Student: The target is coatomer subunit zeta from Tubulinosematidae: MLLIYKSKKQIYCSDKEYIPDDSLFTCINGIVEMSNYFYNDSVFYIENDVGSVNVYHSLTNALLIYISSDRKIINMKHFYKMYSLAVLYGDISVIDQLLKKTDKN

The starting nanobody, with both chains numbered sequentially, is: QVQLVESGGGLVQAGGTLKLSCAASGSIYDMDYLAWYRQAPGKQRELVASILLNTFIRYADSVKGRFTISKDNAENTLYLRMNSLKPEDTAVYYCKAVRERYGRLIEYWGQGTQVTVSS

Tutor: Every structure and outcome here is a computed prediction, not a laboratory measurement.

Student: What does Tyr33→Ile + Ser50→Tyr + Leu53→Met do to the binder?

Tutor: Tyr33 rests on target Leu88, Ser50 grazes Tyr89, and Leu53 meets Leu85 and Leu98. The variant is predicted to weaken binding. It has no reliable pose, so the cause is unclear.

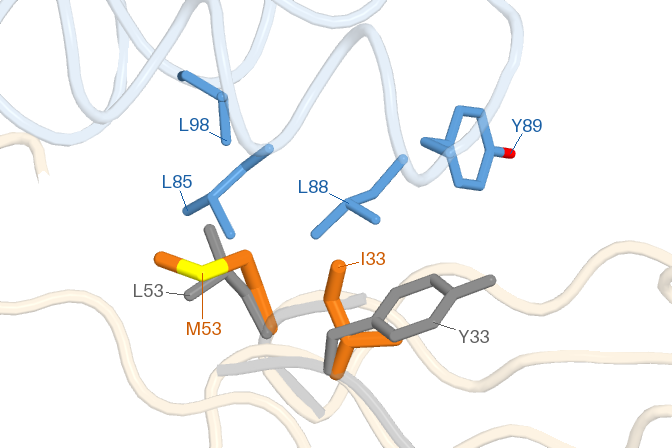
Leu53→Met and Tyr33→Ile are overlaid on the starting pose near target Leu85, Leu88 and Leu98, with old side chains gray, new ones orange and target residues blue. Throughout, dashed lines are the polar contacts of just the one model drawn; a bond that most other predictions lack is treated as absent in the text.

Student: And Asp32→Ser + Ser50→Ala + Glu107→Leu?

Tutor: Asp32 forms a salt bridge with target Lys81 and touches Leu85, while Ser50 and Glu107 brush target Tyr89 and Leu88, respectively. This is inferior by the score. The pose is uncertain, though losing the charge pair may matter.

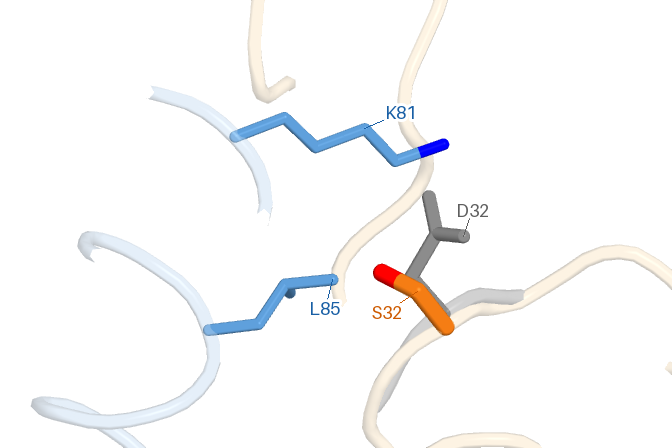
Asp32→Ser is overlaid on the starting pose beside target Lys81 and Leu85.

Student: How about Asp32→Thr + Leu53→Ile + Leu105→Ile?

Tutor: All three original residues touch target Leu85, and Leu105 also meets Ser84. These edits are expected to hurt. No dependable pose emerges, but threonine, like serine, lacks a charge for target Lys81.

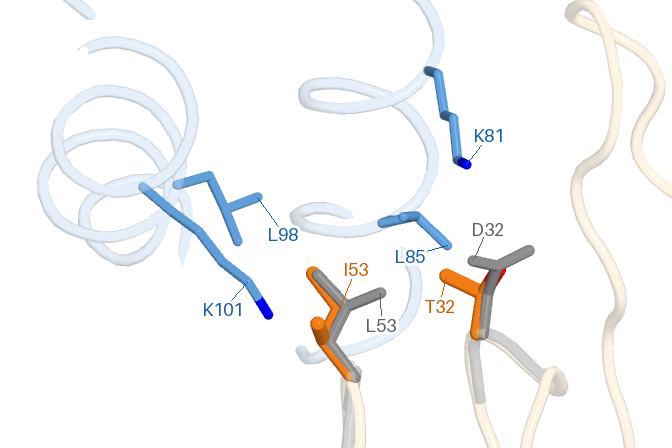
Leu53→Ile and Asp32→Thr are overlaid on the starting pose near target Lys81, Leu85 and Leu98.

Student: What about Arg58→Tyr alone?

Tutor: Arg58, in CDR2, lies against target Tyr89 and Gly90 and hydrogen-bonds to their backbone. The edit is predicted to weaken binding. Placement becomes uncertain, perhaps because this design relies on those bonds.

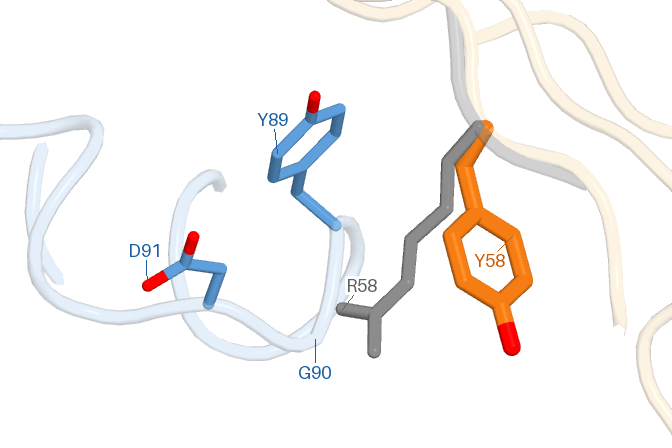
Arg58→Tyr is overlaid on the starting pose by target Tyr89 and Gly90.

Student: And Asp32→Ser + Ile57→Met + Val98→Tyr?

Tutor: Asp32 pairs with target Lys81, Ile57 skims Tyr89, and binder Val98 touches target Leu88. The variant scores as inferior, without a trustworthy pose, so the starting design remains the current lead.

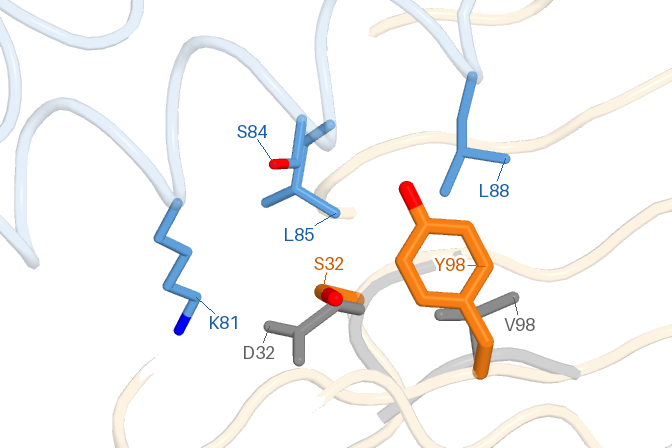
Asp32→Ser and Val98→Tyr are overlaid on the starting pose near target Lys81 and Leu88.

Student: What happens with Phe56→Leu + Arg101→Glu + Gly103→Trp?

Tutor: Phe56 covers target Tyr89, Val94, Gln97 and Leu98, while Arg101 and Gly103, in CDR3, have no lasting contacts. This is predicted to strengthen binding and becomes the current lead. Trp103 reaches target Tyr56, Met76, Lys77 and Tyr80, and binder Glu100 gains a salt bridge to Lys77. Binder Leu56 keeps only target Gln97, and Glu101 stays free. The large indole ring plausibly adds buried surface, though the edits' effects cannot be separated.

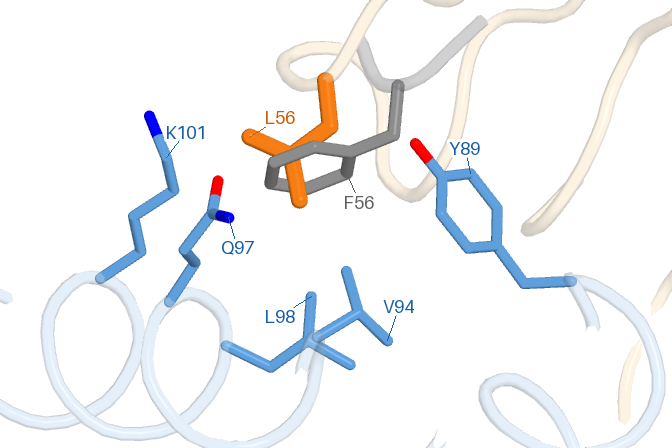
Phe56→Leu is shown with target Tyr89, Val94, Gln97 and Leu98.

Student: What does Leu53→Met do by itself?

Tutor: Leu53 sits against target Leu85 and Leu98. The variant is superior by the score and is the new current lead. Methionine has the same partners, so contacts alone don't explain the gain; its flexible chain may fit between them better.

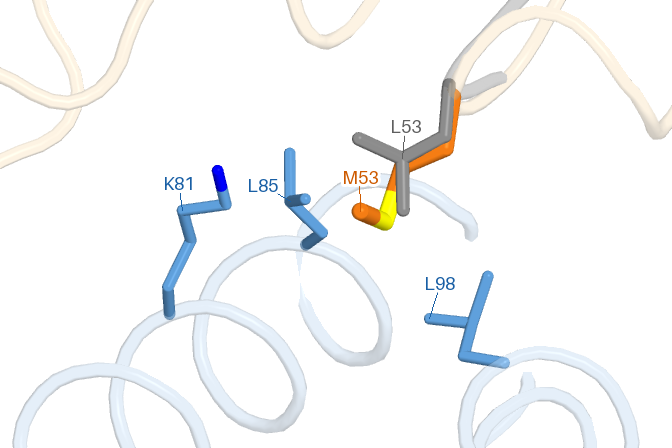
Leu53→Met is shown with target Lys81, Leu85 and Leu98.

Student: And Thr55→Val + Arg99→Leu + Trp103→Tyr?

Tutor: Thr55 touches target Lys101, Arg99 has no steady partner, and Trp103 occupies the patch around target Tyr80. The combination is expected to hurt. Val55 keeps its contact and Leu99 finds none, but Tyr103 loses target Met76, suggesting that the smaller ring covers the patch less well.

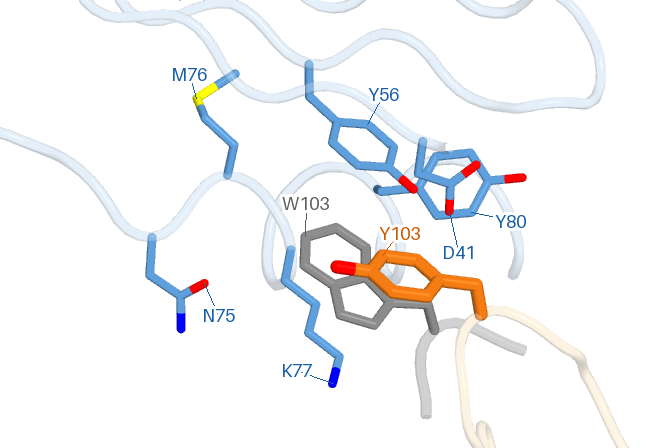
Trp103→Tyr is shown with target Tyr56, Met76, Lys77 and Tyr80.

Student: How does Asp32→Glu fare?

Tutor: Asp32 bridges to target Lys81 and touches Leu85. Lengthening it is predicted to weaken binding. Both contacts survive, but binder Leu105 loses target Leu88, so the extra carbon may shift the fit.

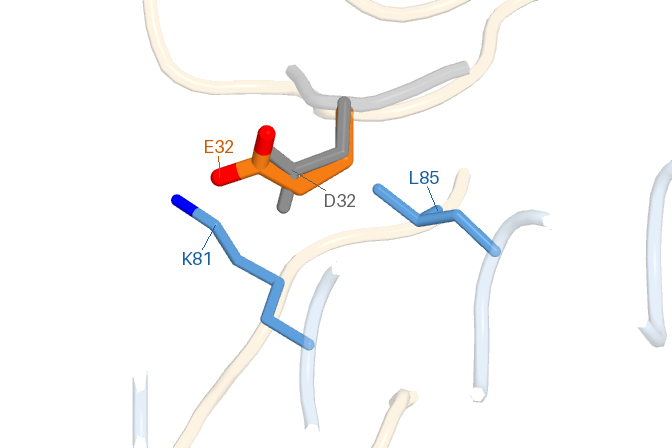
Asp32→Glu is shown beside target Lys81 and Leu85.

Student: What about Tyr33→Phe + Arg58→Asp + Trp103→Gly?

Tutor: Tyr33 meets target Leu88, Arg58 bonds to Tyr89's backbone, and Trp103 spans the Tyr80 patch. The result is far inferior by the score. Phe33 adds target Tyr89 and Asp58 hydrogen-bonds to it, but Gly103 scarcely reaches Tyr80, and binder Glu100 loses its bridge to Lys77. Emptying that patch is a likely contributor.

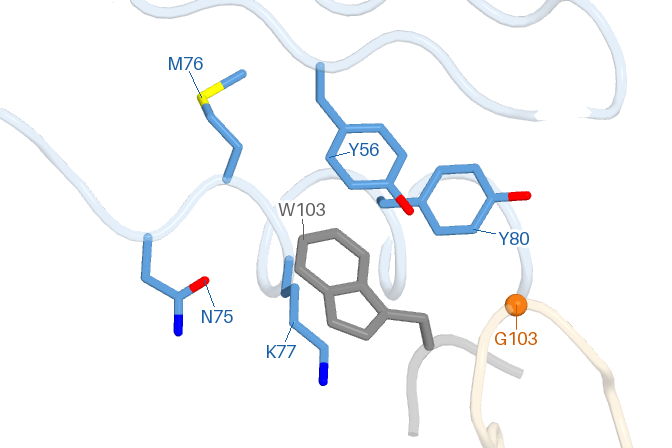
Trp103→Gly is shown with target Tyr56, Met76, Lys77 and Tyr80.

Student: And Leu52→Val + Thr55→Glu + Trp103→Val?

Tutor: Leu52 contacts target Leu85, Tyr89 and Val94, Thr55 meets Lys101, and Trp103 covers its patch. This is expected to hurt greatly. No convincing pose appears, possibly because the valines are too short for these surfaces.

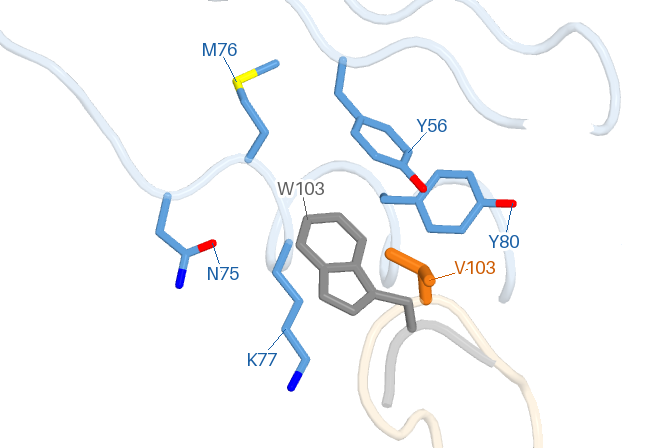
Trp103→Val is overlaid on the current lead's pose near target Tyr56, Met76, Lys77 and Tyr80.

Student: What comes of Ser50→Asn + Leu52→Met + Arg58→Tyr?

Tutor: All three original residues border target Tyr89: Ser50 faintly, Leu52 along with Leu85 and Val94, and Arg58 with a backbone hydrogen bond. The variant is predicted to strengthen binding and becomes the current lead. Met52 adds target Leu98, Tyr58 lies on Tyr89 and Val94, and framework Leu47 joins at Tyr89, while Asn50 stays marginal. Broader hydrophobic packing may outweigh the lost bond and some lost contacts with target Leu85 and Leu88. Arg58→Tyr alone scored lower in the starting design, so its value may depend on its surroundings.

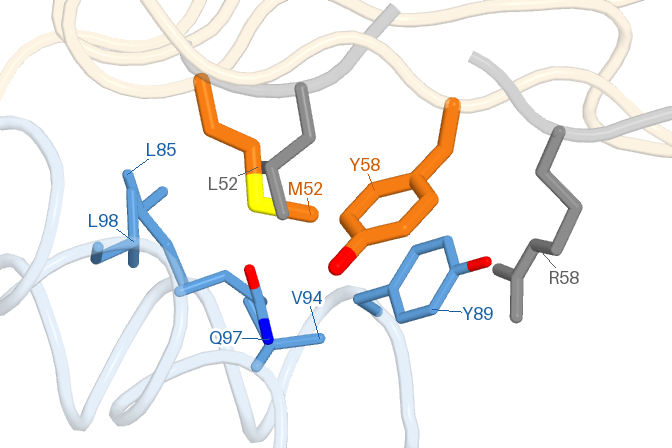
Leu52→Met and Arg58→Tyr are shown with target Leu85, Tyr89, Val94 and Leu98.

Student: And Tyr33→Lys + Glu100→Phe + Leu105→Trp?

Tutor: Tyr33 now covers target Leu85 and Leu88, Glu100 bridges to Lys77 and touches Tyr80 and Lys81, and Leu105 meets Ser84. A large weakening of binding is predicted. The pose is unresolved, but placing charge against leucines and removing a salt bridge could both be costly.

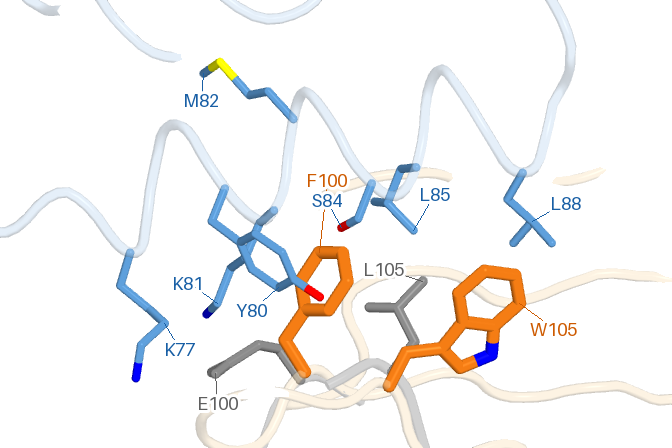
Glu100→Phe and Leu105→Trp are overlaid on the current lead's pose near target Lys77, Tyr80, Lys81 and Ser84.

Student: How about Asp32→Arg + Thr55→Ala + Glu100→Thr?

Tutor: Asp32, Thr55 and Glu100 face target Lys81, Lys101 and Lys77, respectively. The variant is much inferior by the score and has no reliable pose. Both acids are gone, and arginine may repel Lys81.

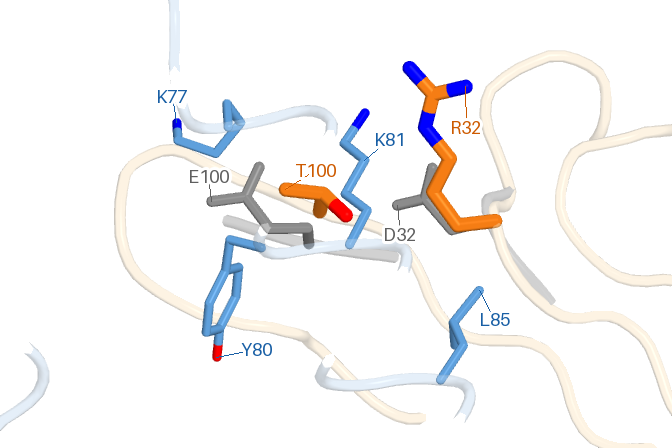
Glu100→Thr and Asp32→Arg are overlaid on the current lead's pose by target Lys77 and Lys81.

Student: And Asp32→Lys + Leu56→Asn + Trp103→Phe?

Tutor: Asp32 pairs with target Lys81, and Leu56 touches target Gln97, Leu98 and Lys101. Trp103 now also reaches target Val43 and makes a backbone hydrogen bond with Tyr80. These edits are expected to hurt considerably. With placement uncertain, charge repulsion and reduced hydrophobic surface are only possible explanations.

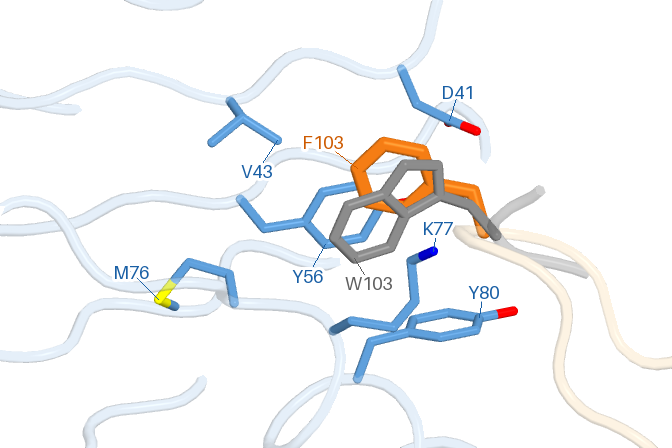
Trp103→Phe is overlaid on the current lead's pose near target Val43, Tyr56, Met76 and Tyr80.

Student: What does Tyr33→Ala do?

Tutor: Tyr33, in CDR1, lies across target Leu85 and Leu88. Replacing it is predicted to weaken binding sharply. Alanine only grazes target Leu85 and Tyr89, and binder Tyr58 loses Val94. This lone edit suggests that the ring's bulk supports the interface.

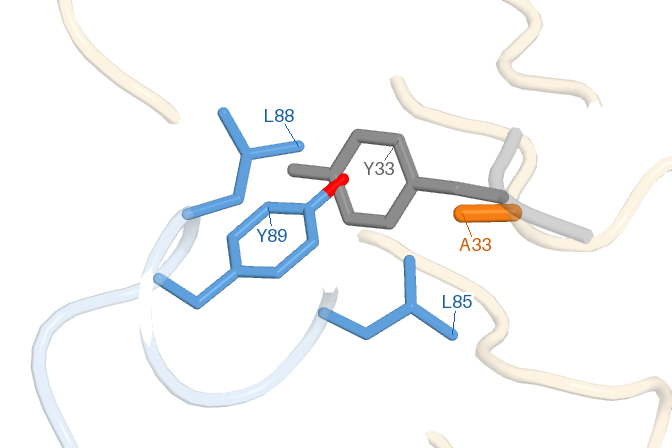
Tyr33→Ala is shown with target Leu85, Leu88 and Tyr89.

Student: And Tyr33→Met + Leu56→Ile + Glu100→Leu?

Tutor: Tyr33 covers those target leucines, Leu56 sits by target Leu98, and Glu100 pairs with Lys77. The variant scores as far inferior. No firm pose emerges; hydrophobic replacements may not make up for the ring and the salt bridge.

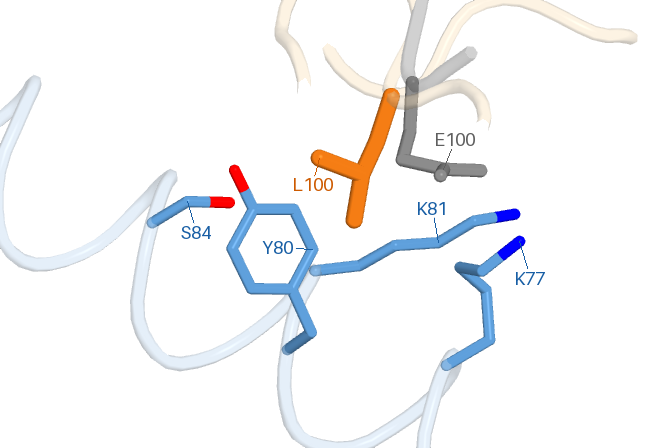
Glu100→Leu is overlaid on the current lead's pose near target Lys77, Tyr80 and Lys81.

Student: What about Met52→Leu + Tyr58→Arg + Trp103→Gly?

Tutor: Met52 and Tyr58 share target Tyr89 and Val94, while Trp103 holds the Tyr80 patch. Restoring these starting residues is expected to hurt badly. The pose becomes doubtful, plausibly because packing shrinks in both regions.

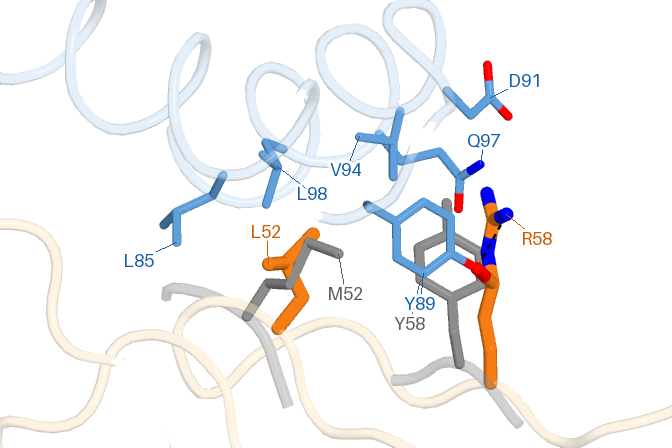
Met52→Leu and Tyr58→Arg are shown near target Leu85, Tyr89, Val94 and Leu98.

Student: And Thr55→Tyr?

Tutor: Thr55 rests on target Lys101. The score is essentially unchanged, so the current lead stays. Tyrosine keeps that contact, adds target Leu98 and hydrogen-bonds to its backbone, but the contacts don't explain why no gain follows.

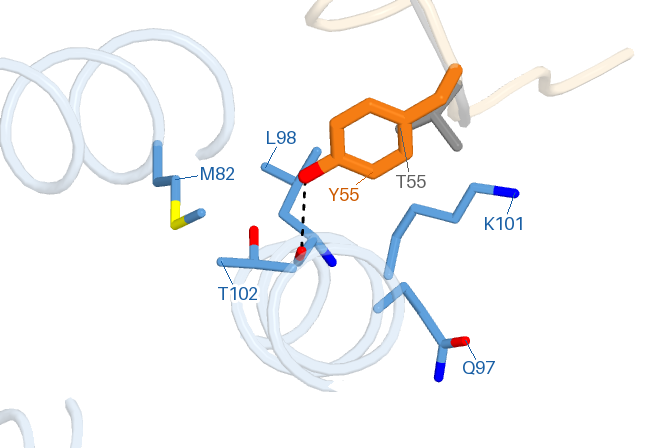
Thr55→Tyr is shown with target Leu98 and Lys101.

Student: Which design comes out best?

Tutor: It carries Ser50→Asn + Leu52→Met + Leu53→Met + Phe56→Leu + Arg58→Tyr + Arg101→Glu + Gly103→Trp. It is far superior to the start by the score, with a confidently predicted interface: QVQLVESGGGLVQAGGTLKLSCAASGSIYDMDYLAWYRQAPGKQRELVANIMMNTLIYYADSVKGRFTISKDNAENTLYLRMNSLKPEDTAVYYCKAVREEYWRLIEYWGQGTQVTVSS

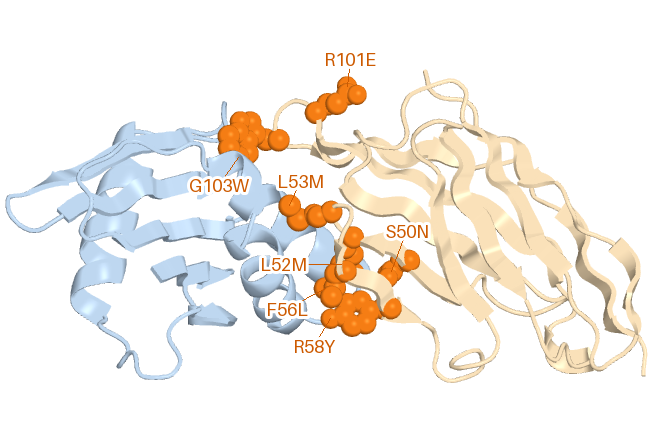
The final complex has the target in pale blue, the binder in pale orange and the changed side chains as orange spheres.

Student: What does this target want from a binder?

Tutor: The predictions favor broad hydrophobic cover of its helical face. Binder Tyr33 supplies a ring over target Leu85 and Leu88, flexible Met52 and Met53 fit against Leu85 and Leu98, and Tyr58 covers Tyr89 and Val94 in this setting. Tryptophan at binder position 103 extends the interface to target Val43, Tyr56, Met76 and Tyr80. Acids suit the nearby lysines, with short Asp32 facing target Lys81 and Glu100 facing Lys77. Binder position 55 tolerates threonine or tyrosine.

The predictions argue against shrinking binder residues 33 or 103, lengthening Asp32, removing either acid, or setting positive charge opposite target Lys81. Support is most direct for Tyr33, Met53 and Asp32's length, each tested alone, while the other preferences rest largely on grouped edits.